# An Antibody Fv on an Integron Gene Cassette Protein: Reading a Mixed Surface

The surface covered here has two characters. One part is greasy and aromatic, built from a helix near the end of the target chain; the other is a set of strands carrying acidic side chains, with loops that expose backbone. The target is an integron gene cassette protein from Bacteria, and the binder is an antibody Fv with a heavy chain (HC) and a light chain (LC). Structures and binding changes alike come from a structure prediction model and its own rating of the interface; nothing is measured in the lab.

Target sequence: MTRPISSIEATVLENAVRIGAVGNLSPETVASIRQLSVTATCKCGCATVWFGPKGDAAKGSIAAEACGTWNGVTIDIIVWCTDGQIVGLEVVGAGKVGLPDPTSVRSMEQWFQAP

Starting binder: VH: QVQLQESGPGLVKPSETLSLTCTVSGGSGFSDKFLWGWIRQPPGKGLEWIGSISINGFALYNPSLKSRVTISVDTSKNQFSLKMNSMTAADTAVYYCARWYIRPRDDTNKRVSVSIDYWGQGTLVTVSS VL: QSALTQPPSVSGAPGQRVAISCTGSSANVGYGRRLHWYQQLPRTAPKLLIYGNNQRASGVPDRFSGSQSGTSASLVITGLQPEDEADYFCQSFFLSLERFVFGTGTKVTVL

Computed backbone of the complex, before any changes:
């Protein structure tokens, strides 16, 4: 089942790309984030979402990495890309976690300097 | 070049508190580019992270040790320290102080790396009656 | 608490290639993000060998390399030398657990 990316999902993704880019995404790809469709979710029930026709099978390389906070818990944020296209927004925490507060998104440098 | 030197007792009685100091000389001194902390190695065994601290007061501790460990920094003395309460024979180990470098990304290396770039020589602490 | 598993030992003759695996969860190793390797010669402190998965620290010969494939990371030594006989540890930071974790360690023996 597919659905549009939510406004909060899009904002987290945009902030992670702006703050924590490790790959070269085109400006066009970044501008199109809000047009993404969620094609798969994590079976564990966390807030990880996948885009495009292959869902999580399209996992390629990391385009951005950042961190954020969900309910006081530090969340690892990973943006996946394949062939220059964003294919996933993965969130990792100590267990099942929700989507981090978009305003809490920070770089890994910032986290180590002032968590 | 940075040098890290551990100092403190080599022998601690069971239930007593271990106090170690690491003196930092040379190099850039303390700054927000680094973390400072402690790692231990029981004889013939692997490395165990104890804890790390920044000059900004951010501290992380190994959860298995957190209840009895305190790390502190004294920038005016170029020192940081380890205090570990309630020592037992299982705490016998070589204790290393260490510096982590928070390596910034650049145009060619777009990944942040936080690795230990300097280790002290280590000091053996034996817990024995 | 284990998070990074290494083989206890590997061996090779001089000139051979050996590889040391470091296996963790997909969140730590599968991302290939911040794995570091340390060499500990007998009775000495460890020293940084490889940082950021594949970057050699200053003074490290190019026969040492790091790589990541799927859910495993590897330290590779080509042209094995007698002075490479040491213990090798991988290490990462688990952001979600806010902790530094060392691998279980691997002894390299040169035959």
């Amino acid at each position: 089942m597919t659905r549009p990316i939510s406004s909060i999902e899009a904002t987290v993704l945009e902030n992670a790309v702006r703050i924590g880019a490790v790959g070269n995404l085109s400006p066009e790809t970044v501008a199109s984030i809000r047009q993404l469709s969620v094609t798969a979710t994590c079976k564990c029930g966390c807030a990880t979402v996948w885009f495009g026709p292959k869902g999580d099978a399209a996992k390629g390389s990391i385009a951005a990495e950042a961190c954020g906070t969900w309910n006081g818990v530090t969340i690892d944020i990973i943006v996946w890309c394949t062939d220059g296209q964003i294919v996933g927004l993965e969130v990792v925490g100590a267990g099942k976690v929700g989507l981090p507060d978009p305003t809490s998104v920070r770089s890994m440098e910032q986290w180590f300097q002032a968590p | 070049q940075v040098q890290l030197q551990e100092s403190g007792p080599g022998l601690v009685k069971p239930s007593e508190t271990l106090s170690l100091t690491c003196t930092v000389s040379g190099g850039s001194g303390f700054s927000d580019k680094f973390l400072w902390g402690w790692i231990r190695q029981p004889p013939g065994k692997g490395l165990e992270w104890i804890g790390s601290i920044s000059i900004n007061g951010f501290a992380l501790y190994n959860p298995s040790l957190k209840s009895r460990v305190t790390i502190s920094v004294d920038t005016s003395k170029n020192q940081f320290s380890l205090k570990m309460n309630s020592m037992t024979a299982a705490d016998t180990a070589v204790y290393y102080c260490a510096r982590w470098y928070i390596r910034p990304r650049d145009d060619t290396n777009k990944r942040v790396s936080v690795s230990i770039d300097y280790w002290g020589q280590g000091t053996l602490v034996t817990v024995s009656s | 608490q284990s998070a990074l598993t290494q083989p206890p030992s590997v061996s090779g003759a001089p000139g051979q290639r050996v590889a040391i695996s470091c296996t963790g969860s997909s969140a730590n190793v599968g991302y290939g993000r911040r794995l570091h390797w340390y060499q500990q010669l007998p009775r000495t402190a460890p020293k940084l060998l490889i940082y950021g998965n594949n970057q050699r620290a200053s003074g490290v010969p190019d026969r040492f390399s790091g790589s990541q494939s799927g859910t495993s990371a590897s330290l590779v030594i080509t042209g094995l030398q007698p002075e490479d006989e040491a213990d090798y540890f991988c290490q990462s930071f688990f952001l979600s657990l806010e902790r530094f974790v060392f691998g279980t360690g691997t002894k390299v023996t040169v035959l």

Residues are numbered sequentially along each chain, not by an antibody scheme. On the target, W111 and F112 form the aromatic patch, with M108 and E109 beside them; E65, D76 and E90 supply negative charge from the strands; I19 to N24 form a loop region. In the starting model, HC L35, F58, L60, I102 and V114 and LC F93 and L95 cover the helix. HC R105 and LC R33 and R34 face the acids. This starting binder is the first template, and each variant is compared with the template of its moment.

## 1. HC V114→T with LC A27→P

These replacements, in CDR-H3 and CDR-L1, leave predicted binding essentially unchanged, and the template stays. HC V114 packs against target F112, and T114 does the same, probably because the two side chains are close in size. LC A27 only grazes target V92, and P27 loses even that.

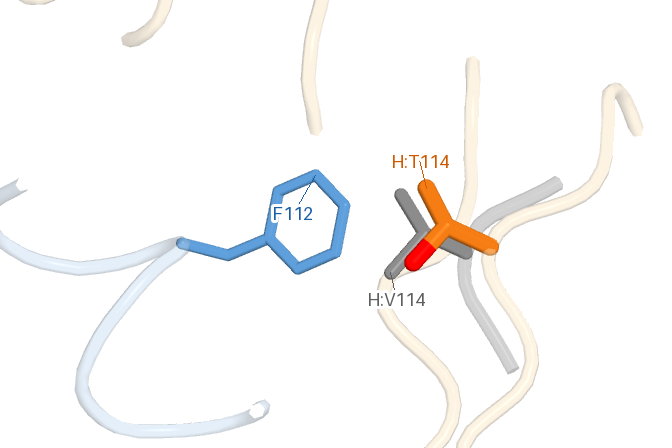
HC V114→T beside target F112, with the old side chain in gray, the new one in orange and the target in blue. Dashes in these pictures mark polar contacts in a single prediction; only those that persist from model to model count as bonds in the text.

## 2. HC D32→T with HC V112→A

This pair, in CDR-H1 and CDR-H3, makes no clear difference to the modelled interaction, so the template is kept. The backbone of T32 gains a hydrogen bond to target Q113, which D32 merely grazes. A112 still meets target E109 but no longer reaches M108, as expected of a smaller side chain. LC L97 also loses A94. Gain and loss may roughly cancel.

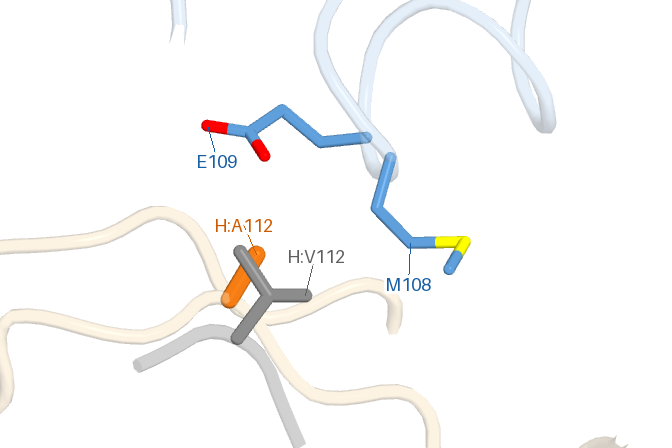
HC V112→A near target M108 and E109.

## 3. HC V114→D with LC R33→H

Predicted binding is weaker with these two replacements, and they are not carried forward. HC D114 still lies against target F112. LC R33 forms salt bridges with target E65 and D76; H33 forms neither, resting instead on I62 and W80. The binder also settles differently, and LC E98 loses its hydrogen bond to T74. Histidine's weaker positive charge is a plausible cause, but D114 may contribute.

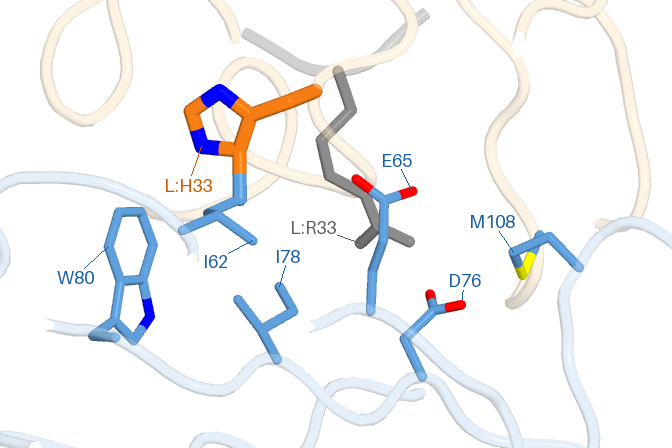
LC R33→H among target I62, E65, D76, I78, W80 and M108.

## 4. HC R105→Y with LC Y31→F

The modelled interaction gets weaker, and the template stands. HC R105, in CDR-H3, hydrogen-bonds to the backbone of target I19, G20 and A21 and forms a salt bridge with E109. Y105 keeps only a hydrogen bond to the backbone of V22 and packing there. LC F31 lacks the hydroxyl of Y31, loses the hydrogen bond to target E90 and moves to M108. The binder shifts as a whole. Lost polar pairing is the likely theme, though the two replacements cannot be separated.

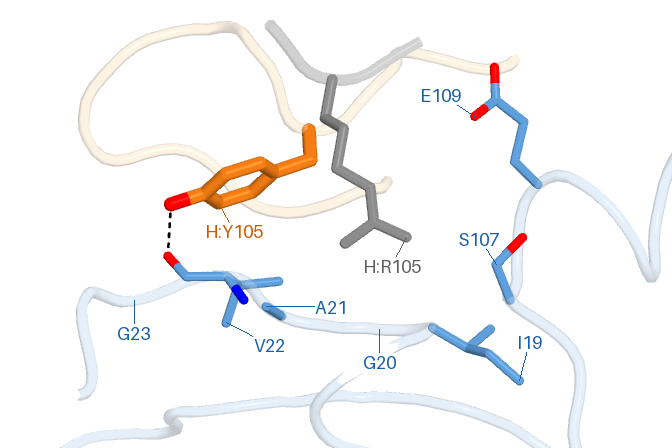
HC R105→Y near target I19, G20, A21, V22, G23, S107 and E109.

## 5. HC K110→R with HC V112→S

Together these CDR-H3 replacements have no appreciable effect on predicted binding, and neither is adopted. R110 keeps the packing of K110 on target V22 and adds a hydrogen bond to N24. S112 retains contact with E109 but gives up M108, perhaps because it is smaller and more polar than valine. LC L97 again loses A94.

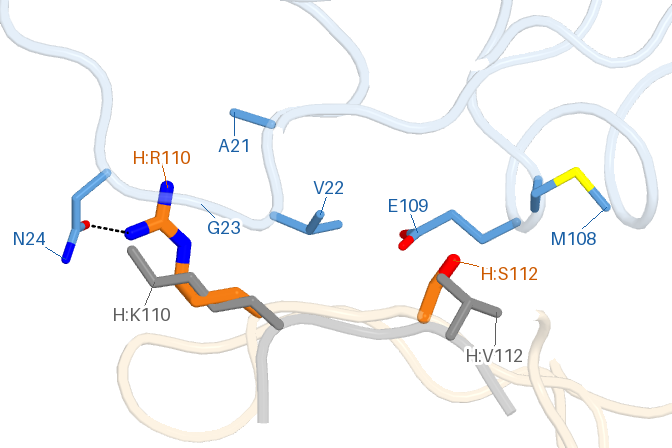
HC K110→R and V112→S near target A21, V22, G23, N24, M108 and E109.

## 6. HC I102→L with LC F100→G

This variant is predicted to impair binding, so the template is unchanged. In CDR-H3, L102 keeps the contact of I102 with target F112 and even adds E109. In CDR-L3, G100 loses only a faint touch on F112. Those local changes do not explain the result. The clearer sign is a shift of the binder: LC F93 leaves W111, and LC L95 leaves T74 and D76 for F112.

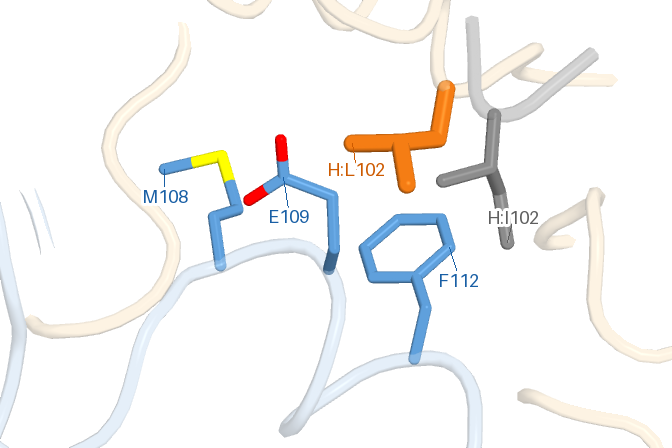
HC I102→L near target M108, E109 and F112.

## 7. HC R105→Y with LC F93→L

Here too the modelled interaction gets weaker, and the template is retained. This time HC Y105 finds no lasting contact, so the hydrogen bonds and salt bridge of R105 vanish outright. LC L93 stays on target F112 but leaves W111, consistent with swapping a broad aromatic ring for a smaller side chain. The binder moves, and LC R33 loses its salt bridge with E65. Either replacement could be responsible.

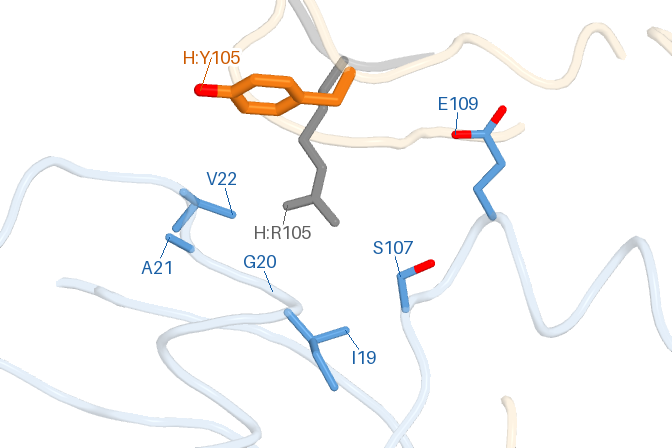
HC R105→Y near target I19, G20, A21, V22, S107 and E109.

## 8. HC K110→R with LC F93→N

Predicted binding is much weaker, and the template remains in place. The model cannot place either new side chain reliably, so there are no new contacts to interpret. HC R110 does no harm alongside V112→S, which turns suspicion toward LC N93: a small polar side chain is a poor substitute for phenylalanine against target W111 and F112. The pairing still prevents a firm verdict.

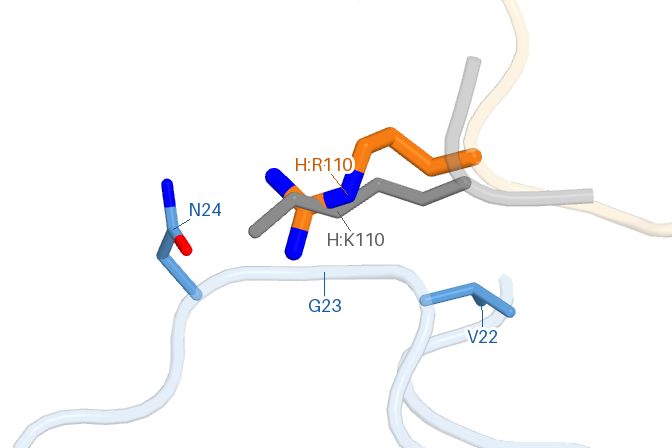
HC K110→R near target V22, G23 and N24.

## 9. HC S54→N with HC K110→P

This pair is predicted to improve binding, and the variant becomes the new template. In CDR-H2, S54 makes no lasting contact, whereas the side chain of N54 hydrogen-bonds to the backbone of target F112 and A114. P110 keeps the packing on V22. Nearby, the backbone of HC D32 now hydrogen-bonds to Q113 and HC N56 packs against P115, while LC R33 loses its salt bridge with E65. Asparagine's longer polar side chain offers a reason, but proline may share the credit.

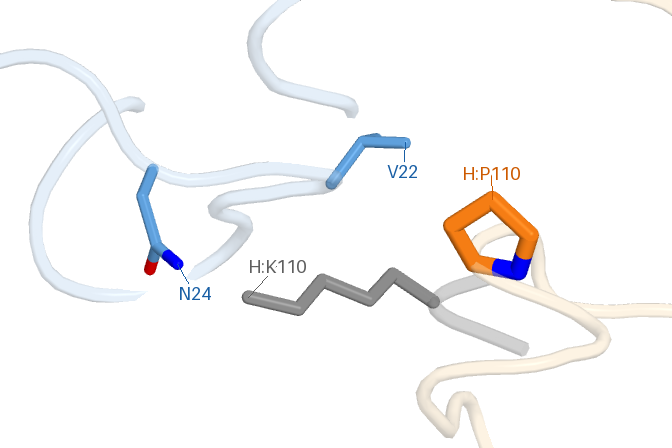
HC K110→P near target V22 and N24.

## 10. HC D32→S with LC F93→M

The modelled interaction gets much weaker, and the template holds. HC S32 only brushes target Q113, losing the backbone hydrogen bond of D32. LC M93 keeps F112 but not W111. New hydrogen bonds from LC S96 to D76 do not compensate. Methionine's lack of an aromatic ring may matter most, though S32 cannot be cleared.

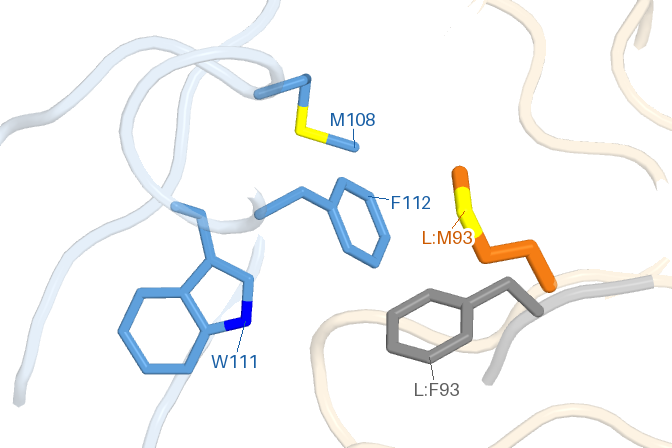
LC F93→M near target M108, W111 and F112.

## 11. HC L60→G with LC S96→G

With these two glycines, predicted binding is weaker, and the template is untouched. In CDR-H2, L60 packs on target W111; G60 has no side chain to do so. In CDR-L3, the side chain of S96 hydrogen-bonds to the backbone of A94, while G96 makes backbone hydrogen bonds to A94 and D76. Since position 96 stays connected, the exposed W111 is the likelier problem, but that is an inference from a paired change.

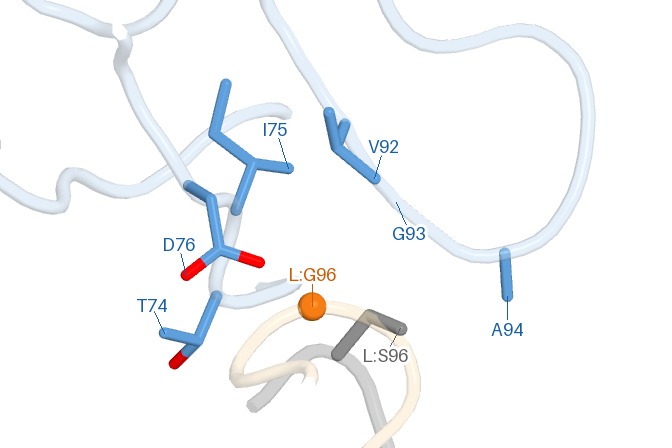
LC S96→G near target T74, I75, D76, V92, G93 and A94.

## 12. HC N54→L with HC F58→G

This CDR-H2 pair is predicted to impair binding, so N54 and F58 both stay. L54 packs on target Q113 and P115 but cannot make the side-chain hydrogen bonds of N54 to the backbone of F112 and A114. G58 abandons W111 and A114 altogether. HC D32 and N56 lose neighboring contacts as well. Lost polarity at one position and lost aromatic bulk at the other both fit the outcome.

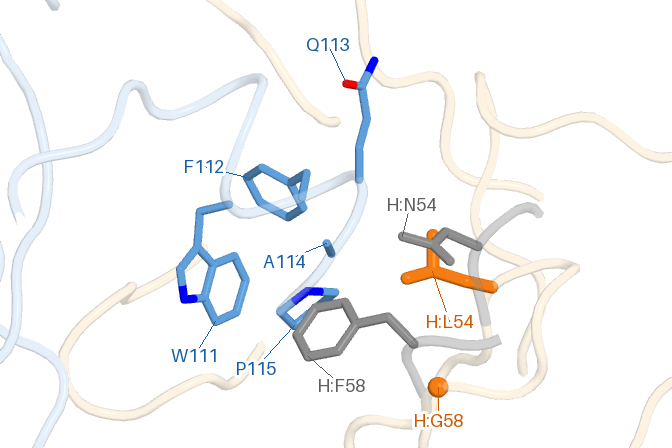
HC N54→L and F58→G near target W111, F112, Q113, A114 and P115.

## 13. HC N56→R with HC P110→K

Predicted binding holds level, and the template is kept. R56 still packs on target P115 but loses the hydrogen bond of N56 to the backbone of Q113. K110, the starting residue, only grazes A21 and V22. Meanwhile LC R33 regains its salt bridge with E65, which may offset the losses. That lysine can return here without a clear penalty hints that N54 matters more than P110, without proving it.

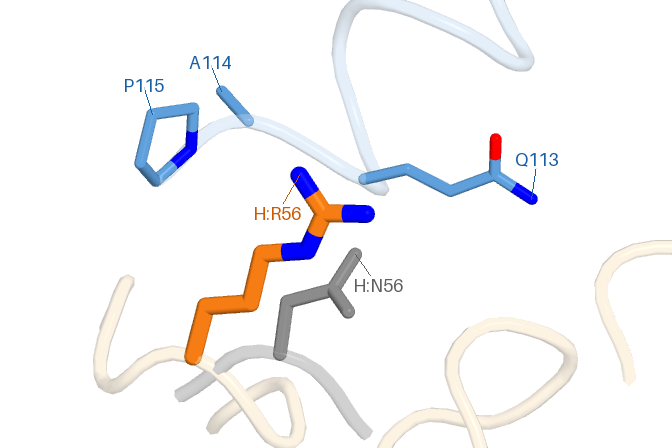
HC N56→R near target Q113, A114 and P115.

## 14. HC D107→E with HC V112→T

The modelled interaction gets stronger, and this variant becomes the template. In CDR-H3, V112 already has a backbone hydrogen bond to target E65; T112 keeps it and adds another from its side chain. It also holds M108, though it leaves E109. E107 lightly touches V22, G23 and N24, where D107 has no lasting contact. Threonine's hydroxyl is the more visible explanation, but the two replacements arrive together.

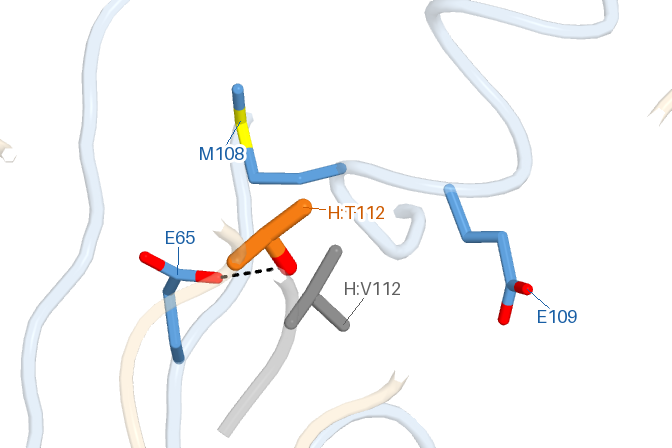
HC V112→T near target E65, M108 and E109.

## 15. HC W100→L with HC P104→G

Predicted binding is much weaker, and the template stays as it is. Yet neither W100 nor L100 has a lasting contact with the target, and G104 merely grazes E109. Elsewhere, HC I102 loses E109 and LC L95 exchanges I75 for C67. These contacts are too modest to account for so large a drop, and its cause remains open.

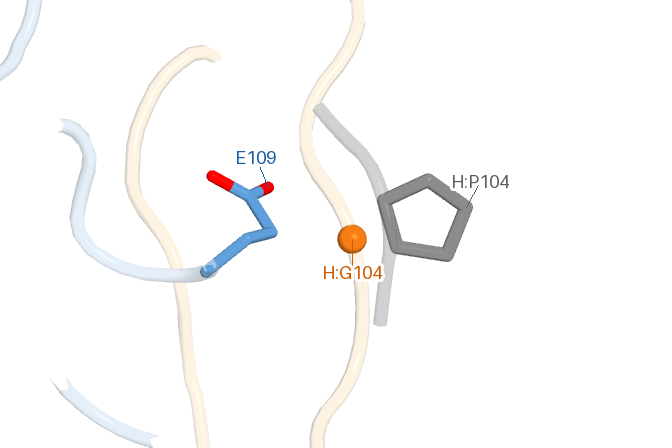
HC P104→G near target E109.

## 16. HC R105→Y with HC E107→L

This variant is predicted to impair binding, and the template is not replaced. In the current template, HC R105 forms a salt bridge with target E65 and hydrogen-bonds to the backbone of G20. Y105 only packs on A21 and V22. L107 loses the light touches of E107, and HC R111 loses its salt bridge with D76. Losing arginine's positive charge near acidic residues is a reasonable explanation, with L107 a possible contributor.

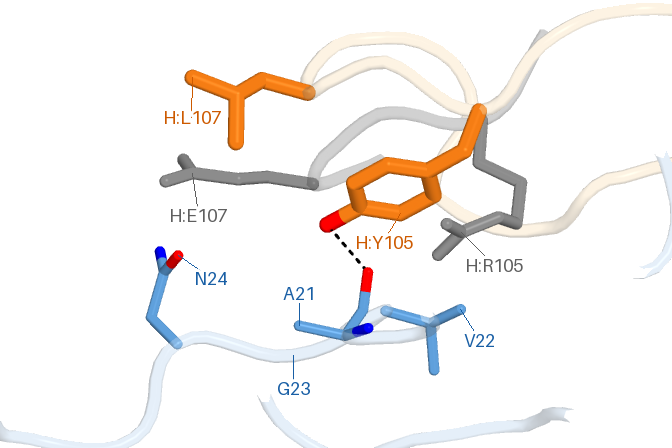
HC R105→Y and E107→L near target A21, V22, G23 and N24, with the old binder laid onto the new pose.

## 17. HC Y101→R with HC D106→T

These replacements leave the modelled interaction about where it was, and the template is retained. Neither Y101 nor R101 contacts the target steadily, and both D106 and T106 only skim V22. HC R105 gains a backbone hydrogen bond to E109, and HC P104 packs there too, but these additions bring no clear predicted benefit.

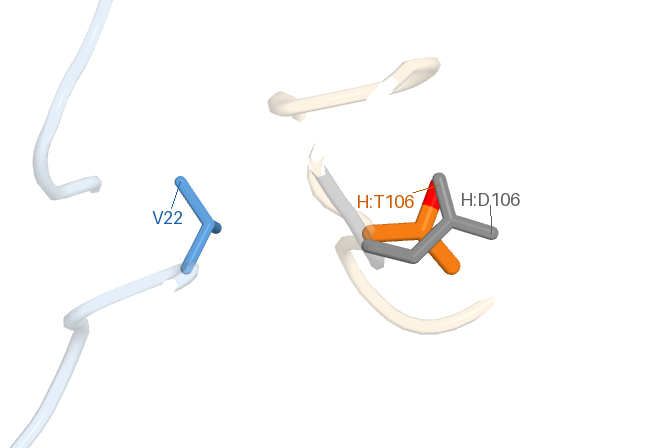
HC D106→T near target V22.

## The resulting binder

The best variant overall combines HC S54→N, K110→P, D107→E and V112→T. Its predicted binding is far stronger than that of the starting binder, and its interface is modelled with confidence.

Final binder: VH: QVQLQESGPGLVKPSETLSLTCTVSGGSGFSDKFLWGWIRQPPGKGLEWIGSININGFALYNPSLKSRVTISVDTSKNQFSLKMNSMTAADTAVYYCARWYIRPRDETNPRTSVSIDYWGQGTLVTVSS VL: QSALTQPPSVSGAPGQRVAISCTGSSANVGYGRRLHWYQQLPRTAPKLLIYGNNQRASGVPDRFSGSQSGTSASLVITGLQPEDEADYFCQSFFLSLERFVFGTGTKVTVL

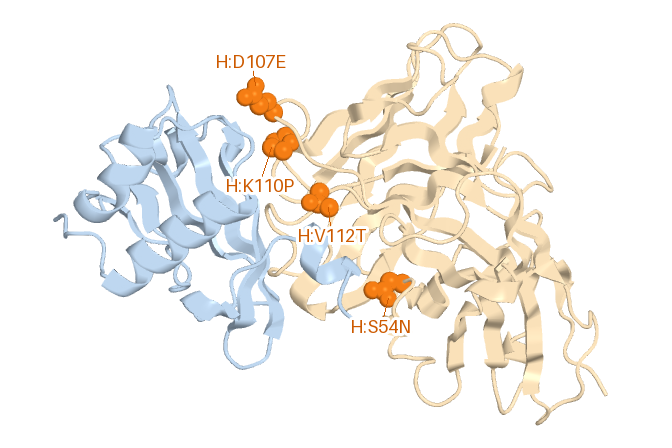
The whole final complex, with the target in pale blue, the binder in pale orange and the side chains that differ from the start shown as orange spheres.

## What this target wants from a binder

The predictions favor broad, greasy cover over target W111 and F112. LC F93 appears to need its aromatic ring: leucine, asparagine and methionine all accompany weaker predicted binding, though always with a second replacement. HC F58 and L60 should keep their bulk, since glycine at either position appears only in weaker variants. HC V114 tolerates threonine; aspartate there is doubtful.

Around the acids, positive charge is favored. HC R105 is the most consistent case, because tyrosine fares worse with three different partners. In the final model it pairs with target E65, while HC R111 and LC R34 each pair with both E65 and D76. LC R33→H also coincides with a loss, but that evidence is a single paired change.

Polar side chains help where the target offers matching groups. HC N54 suits the exposed backbone at F112 and A114, and HC T112 suits E65, although both arrive with a partner. Alanine and serine at HC 112 are merely neutral in their pairs. HC 110 looks permissive, and HC 56, 101 and 106 also accept the replacements tried.

The changes to avoid are those that strip side chains from the aromatic patch or remove arginine from the acidic region. Caution also applies to HC W100 and P104, changed together at a large predicted cost that the contacts do not explain.